# Designing a minibinder against the response regulatory domain of LytR

A binder at this site must cover exposed leucine, isoleucine and methionine side chains while accommodating the lysines and glutamates around them. Nonpolar groups benefit from burial, whereas charged groups need water or a polar partner. The target is the response regulatory domain of the transcriptional regulatory protein LytR from Staphylococcus aureus, and the binder is a helical protein of 93 residues. All structures and effects on binding described here come from computation, not experiment.

Target sequence: KALIIDDEPLARNELTYLLNEIGGFEEINEAENVKETLEALLINQYDIIFLDVNLMDENGIELGAKIQKMKEPPAIIFATAHDQYAVQAFELNATDYILKPFGQKRIEQAVNKVR

Starting design: NEEEDFSDEEVVEEIEELLVEYLELLALGAVTEEYLERLARRLKRLAKHRKIIRKIARGIEQFAEIDDAEIYEVLADVMRRAARRLKRAIRSQ

In silico complex, binder last:
Amino acid sequence: KALIIDDEPLARNELTYLLNEIGGFEEINEAENVKETLEALLINQYDIIFLDVNLMDENGIELGAKIQKMKEPPAIIFATAHDQYAVQAFELNATDYILKPFGQKRIEQAVNKVR
Amino acid sequence: NEEEDFSDEEVVEEIEELLVEYLELLALGAVTEEYLERLARRLKRLAKHRKIIRKIARGIEQFAEIDDAEIYEVLADVMRRAARRLKRAIRSQ
């Protein structure tokens, strides 16, 4: 089960397409802001989340920090256009940090770290 | 009491009472980890064959140690929607 967190529909659609090509996901859910992300995490358990750092209403690093405080947090893969937050992602114990635009091989490498 | 003793109407009433109690504590800034753990246990007792309630209870456990106003507001919204969903299901029978 995976959650894609990005406020841009085209980015979510691209990543959903790539994850379906890689396969192995029972369910892929989406969220476009912090509230939707927290609602999804409250109701469902995810193995992996893909989190954009640039969300309209909050820095994705801050959201990632909240998520890592969960009792059983999902693996976090940051997927963003910006390279300046890689150190902060590492400090949060993110599983991976991927720059847009996405390549299928790079996404599969990140997913395999969770498997 | 055991899960077997609750009718659908009784479950909705209890969830609505729990929601009122939760909202009162939230308004006072008095929500604690211990209260959230107790709330999760009470919801689990109500959850017999009611998947959404069980999911909420497990979610509360995942976030119970985090003191965050946005999470508390999201929890209130989720409980309110669950109560409404169950109420609608009863009316359609």

The starting binder uses helices 3 and 4 and the loop between them. Its Phe63, Ile71, Val74, Leu75 and Val78 cover a patch formed by target Leu38, Leu41, Leu42, Ile43 and Met70. Binder Gln62 hydrogen bonds to the target loop at Lys71 and Glu72, and salt bridges reach target Lys35, Glu39 and Lys66. Each round applies one or more swaps to the reference, the best design so far, and is judged against it.

## The loop between helices 3 and 4

Round 1 changes isoleucine 66 to glutamine, and the modelled interface deteriorates. In the binder's loop, isoleucine rests against target Lys69. Glutamine keeps that contact, reaches target Lys66 and hydrogen bonds to its backbone, while binder Gln62 loses a hydrogen bond to target Glu72. The new bond may not repay the cost of drawing an amide out of water. The starting design remains the reference.

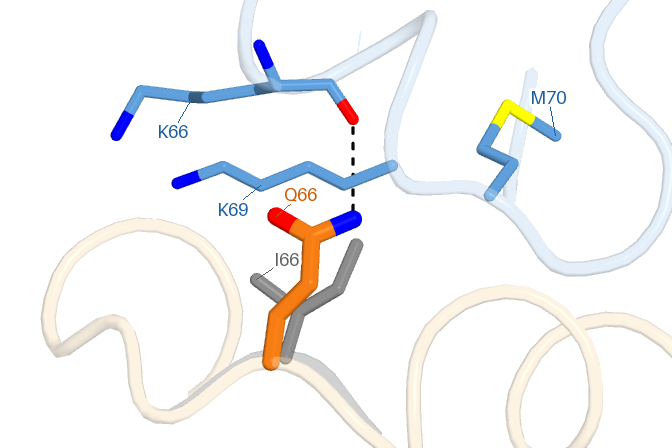
Isoleucine 66 to glutamine, with the old side chain in gray, the new one in orange, and target Lys66, Lys69 and Met70 in blue. Each close-up shows one of several predicted models, with close polar atoms joined by dashes; some don't hold up in repeat predictions, and the text doesn't count them.

Round 2 combines glutamate 65 to proline with arginine 81 to leucine, and the pair is predicted to be slightly helpful. Loop position 65, previously without a steady partner, now lies against target Lys71, which also gains a salt bridge with binder Glu37. In helix 4, position 81 gives up its salt bridge to target Glu39. Proline may stiffen the loop in a useful shape, but neither swap is tested alone. Both enter the reference.

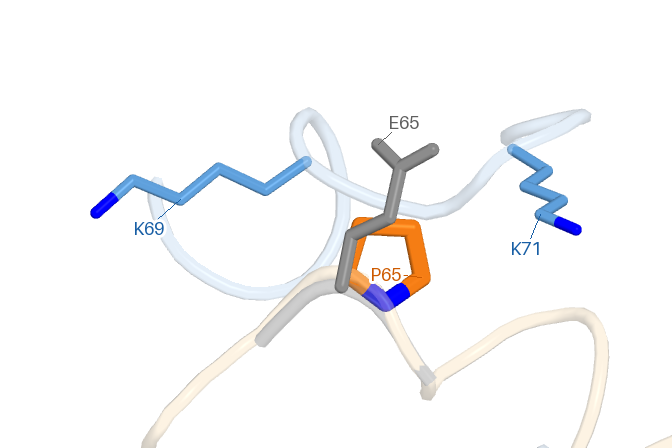
Glutamate 65 to proline, beside target Lys69 and Lys71.

## Helices 3 and 4 along the hydrophobic patch

In round 3, lysine 55 to asparagine is predicted to be harmless, with no clear gain. In helix 3, the lysine touches target Ile43 but sits near the positive charge of target Lys1. Asparagine removes that pairing and adds a hydrogen bond to the backbone of Ile43. Binder Leu75 loses contact with target Leu42, which may offset the benefit. The swap is not kept.

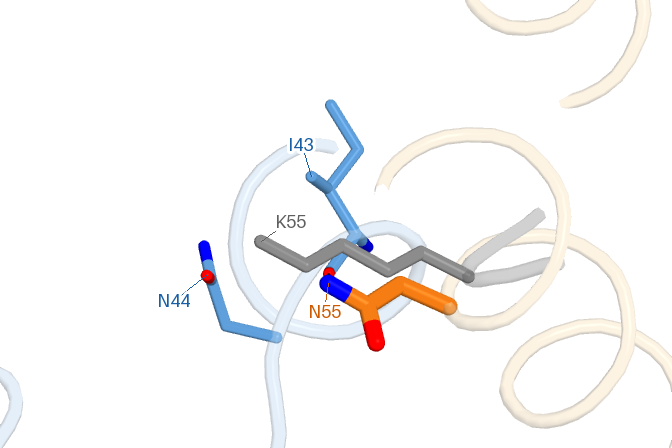
Lysine 55 to asparagine, beside target Ile43 and Asn44.

Round 4 changes tyrosine 22 to leucine, lysine 55 to asparagine, phenylalanine 63 to methionine and valine 74 to isoleucine, leaving the modelled interface about as good as before. Binder position 22, in helix 1, has no steady target contact, and Asn55 only grazes the patch. Binder Met63 retains target Leu41 and Leu42 but lacks the ring's contacts with Leu38 and Met70. The larger Ile74 adds target Lys35 and Leu42 to valine's partners, Leu38 and Glu39. Gains and losses may cancel, and the reference stands.

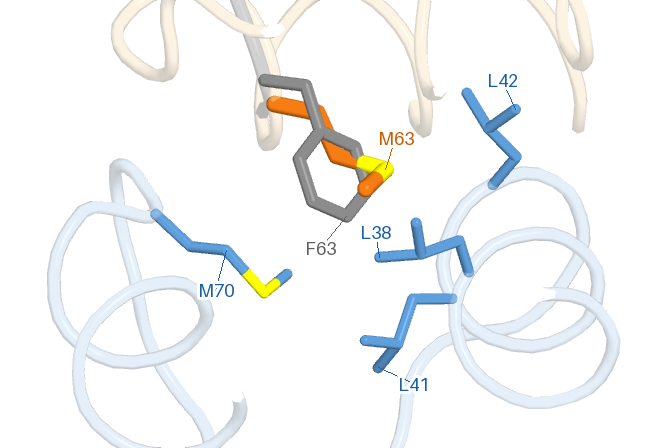
Phenylalanine 63 to methionine, among target Leu38, Leu41, Leu42 and Met70.

Round 5 pairs glutamine 62 to asparagine with valine 74 to tryptophan, a combination predicted to be severely damaging. The shorter Asn62 still hydrogen bonds to the backbone of target Lys71 and Glu72 but no longer packs against Glu72. Binder Trp74 adds contact with target Leu42, while binder Phe63 loses target Leu38 and binder Glu37 loses its salt bridge. Either the shortened amide or the bulky indole could disturb the fit, and their effects cannot be separated. Both are discarded.

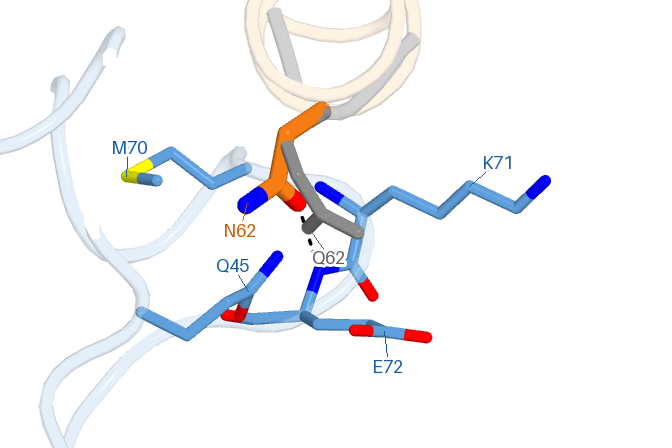
Glutamine 62 to asparagine, with target Gln45, Met70, Lys71 and Glu72.

Arginine 85 to histidine, in round 6, is predicted to be tolerated without benefit. Neither side chain at this helix 4 position holds a steady target contact, which fits the neutral result, although binder Leu75 and Val78 lose some packing on the patch. The reference keeps arginine.

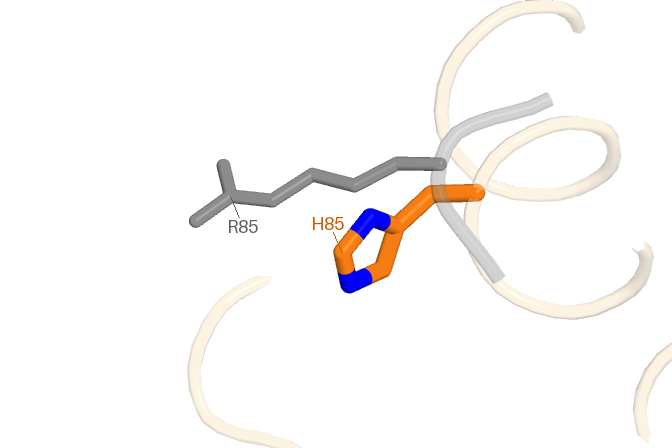
Arginine 85 to histidine, with no target residue near enough to be drawn.

Round 7 joins valine 20 to alanine with lysine 55 to asparagine, and the modelled interface neither improves nor deteriorates appreciably. Binder position 20, in helix 1, has no lasting contact with the target in either form. Asn55 again bonds to the backbone of target Ile43, and packing shifts along helix 4, with binder Val74 gaining target Leu42 as Leu75 loses it. Neither swap is carried forward.

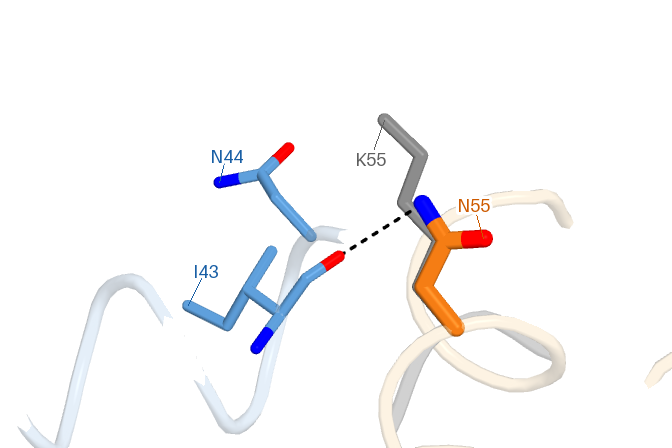
Lysine 55 to asparagine, shown with target Ile43 and Asn44.

## The charged rim at target Lys71 and Glu72

Round 8 changes glutamate 61 to arginine and is predicted to be harmful. The glutamate in helix 3 only brushes target Lys71, whereas arginine puts a positive charge near that lysine and finds no acidic partner on the target. Target Glu72 pairs with binder Arg58 instead. Uncompensated repulsion is a plausible cause, and the swap is dropped.

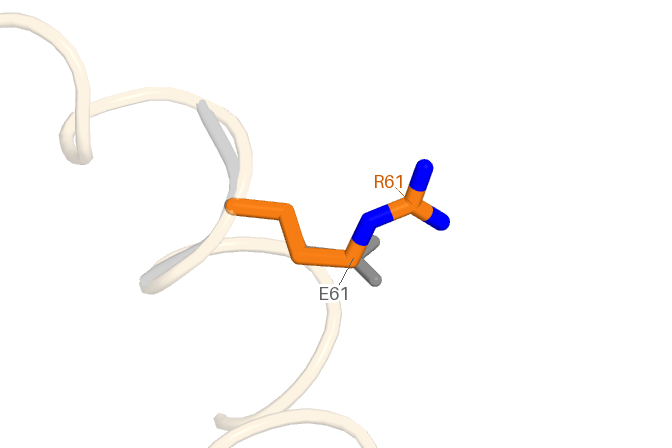
Glutamate 61 to arginine, with no target residue within drawing range.

Round 9 combines arginine 58 to glutamate, glutamate 61 to arginine, methionine 79 to leucine and alanine 89 to arginine, and the modelled interface improves slightly. Binder Arg61 is still near target Lys71 but now forms a salt bridge with target Glu72. Binder Glu58 settles against target Gln45, which the arginine hardly reached, despite lying near the like charge of Glu72. Positions 79 and 89, in helix 4, make no steady target contact. Removing Arg58 may free the target's glutamate for Arg61, although no single swap can be credited. All four enter the reference.

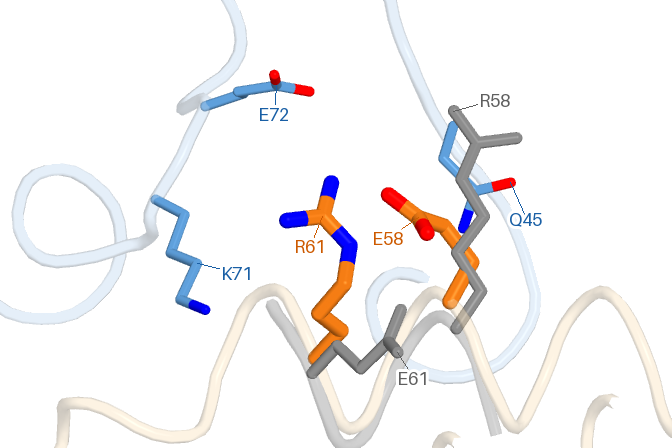
Arginine 58 to glutamate and glutamate 61 to arginine, with target Gln45, Lys71 and Glu72.

## The face of helix 3 and the adjoining loop

In round 10, lysine 55 to asparagine is predicted to be slightly advantageous. As in rounds 3 and 7, asparagine removes the charge near target Lys1 and bonds to the backbone of target Ile43. Binder Ile71 also gains contact with target Lys66. The contact between binder Leu75 and target Leu42, lost in those rounds, is already absent here, which may explain why a small benefit now shows. The swap is kept.

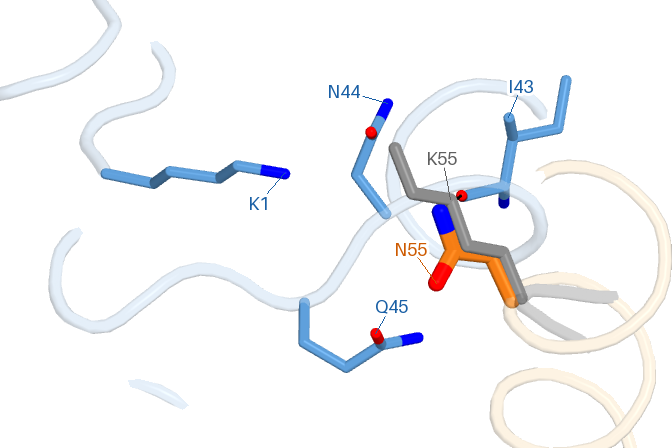
Lysine 55 to asparagine, with target Lys1, Ile43, Asn44 and Gln45.

Round 11 introduces asparagine 55 to proline and phenylalanine 63 to glutamate, and the modelled interface deteriorates sharply. The binder can no longer be placed reliably, so its new contacts are unknown. Proline could distort helix 3 and cannot donate a hydrogen bond to target Ile43. Glutamate would bring a charge to where the ring meets target Leu38, Leu41, Leu42 and Met70. Either could be responsible, and neither is retained.

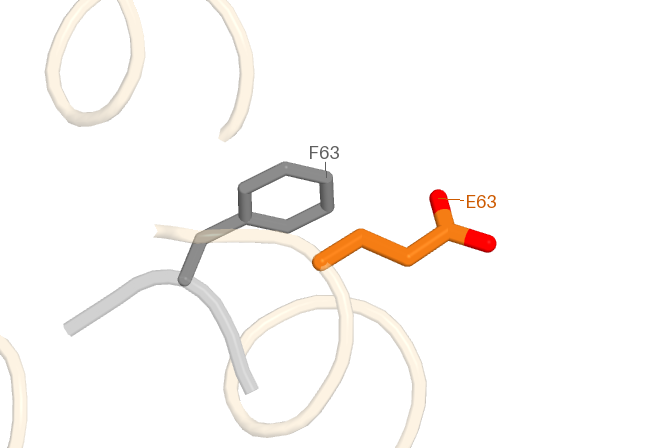
Phenylalanine 63 to glutamate, with the old binder superimposed on the new pose.

Arginine 61 to glutamate, the reversal made in round 12, is predicted to be harmful. The salt bridge to target Glu72 disappears, and glutamate makes only marginal contact with target Lys71. Binder Gln62 also loses a hydrogen bond to Glu72, and binder Glu58 leaves target Gln45. Together with round 8, this suggests that the preferred charge at binder position 61 depends on its neighbors: in both comparisons, opposite charges at 58 and 61 fare better than like ones. Arg61 stays.

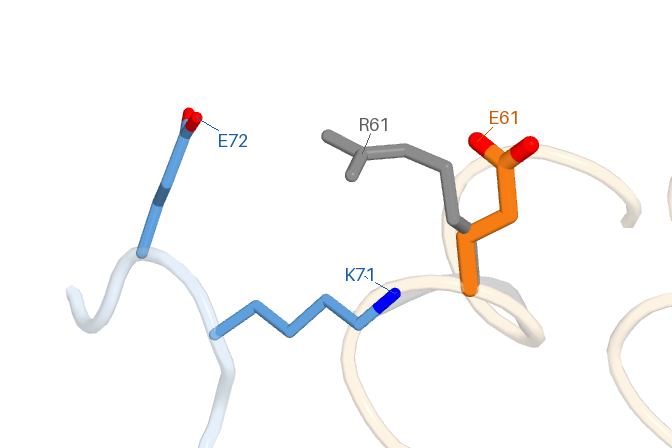
Arginine 61 to glutamate, beside target Lys71 and Glu72.

Round 13 makes the single swap phenylalanine 63 to methionine, and the modelled interface improves. Methionine gives up target Leu38 but keeps Leu41, Leu42 and, unlike in round 4, Met70. Salt bridges from binder Arg61 to target Glu72 and from binder Glu70 to target Lys66 are lost, so the contacts alone do not explain the gain. A flexible nonpolar chain may fit the patch more comfortably than a rigid ring. Met63 joins the reference.

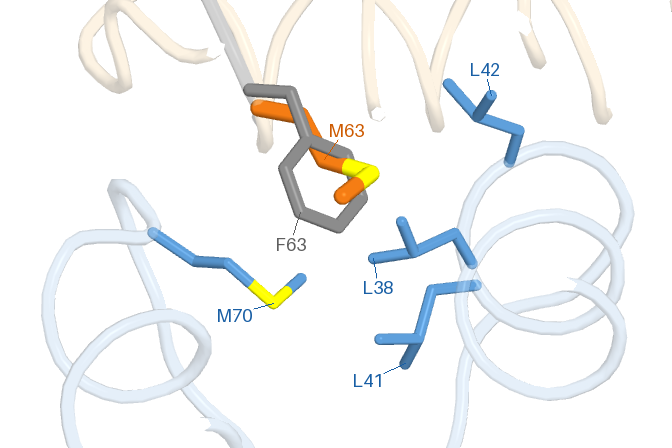
Phenylalanine 63 to methionine, shown with target Leu38, Leu41, Leu42 and Met70.

In round 14, isoleucine 66 to tryptophan is predicted to be highly damaging. Isoleucine lies against target Lys66, Lys69 and Met70, whereas the indole leaves Lys69 and extends to target Leu38 and Ile67. Nearby, binder Asp68 and Ile71 lose their packing against target Lys66, and binder Glu70 loses target Leu38. The large ring appears to gain its contacts by displacing its neighbors. The reference keeps isoleucine.

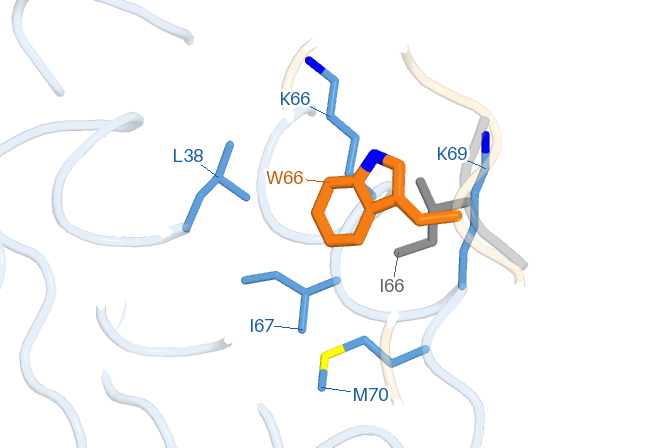
Isoleucine 66 to tryptophan, among target Leu38, Lys66, Ile67, Lys69 and Met70.

With asparagine 55 to phenylalanine in round 15, the modelled interface deteriorates. Both residues use their backbone to hydrogen bond with target Gln45. The ring rests on target Ile43 but cannot replace asparagine's bond to that residue's backbone, suggesting that a small polar group suits this edge better than added nonpolar bulk. The swap is rejected.

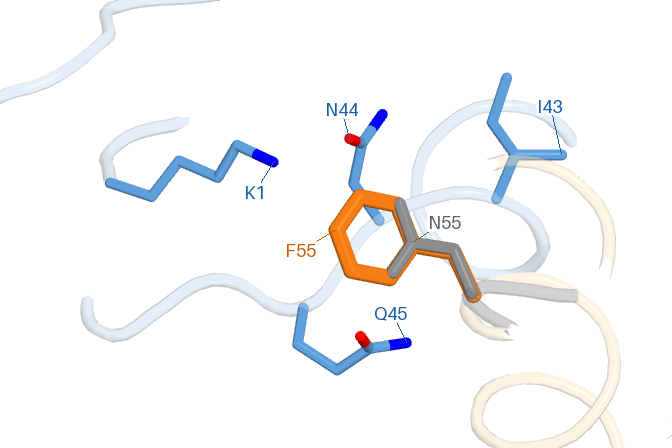
Asparagine 55 to phenylalanine, with target Lys1, Ile43, Asn44 and Gln45.

## The interface as a whole

The best design is the reference set in round 13. It carries Asn55, Glu58, Arg61, Met63, Pro65, Leu79, Leu81 and Arg89, and its confidently modelled interface is predicted to be far better than the starting one.

Final design: NEEEDFSDEEVVEEIEELLVEYLELLALGAVTEEYLERLARRLKRLAKHRKIIRNIAEGIRQMAPIDDAEIYEVLADVLRLAARRLKRRIRSQ

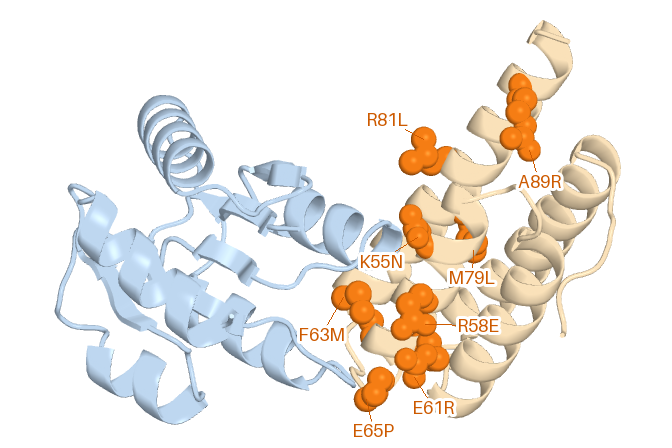
The final complex, with the target in pale blue, the binder in pale orange and side chains that differ from the start as orange spheres.

The predictions favor a core of moderately sized nonpolar side chains. Methionine is preferred to phenylalanine at binder position 63, over target Leu41, Leu42 and Met70, while binder Ile71, Val74 and Val78 cover the rest of the patch. In the binder's loop, isoleucine at 66 outperforms both a polar and a bulky replacement, and Pro65 meets target Lys71, though its separate contribution is unknown.

Around this core, the favored design places polar groups against specific partners. Binder Gln62 bonds to the target loop at Lys71 and Glu72, and binder Asn55 to the backbone of target Ile43, the latter with a small benefit that depends on context. Binder Glu37, Asp68 and Asp77 pair with target Lys71, Lys66 and Lys35, respectively.

The predictions argue against like charges at binder positions 58 and 61, and against tryptophan at 66 or phenylalanine at 55. They also strongly disfavor two combinations whose members are not tested separately: Asn62 with Trp74, and a helical proline at 55 with an acidic side chain at core position 63.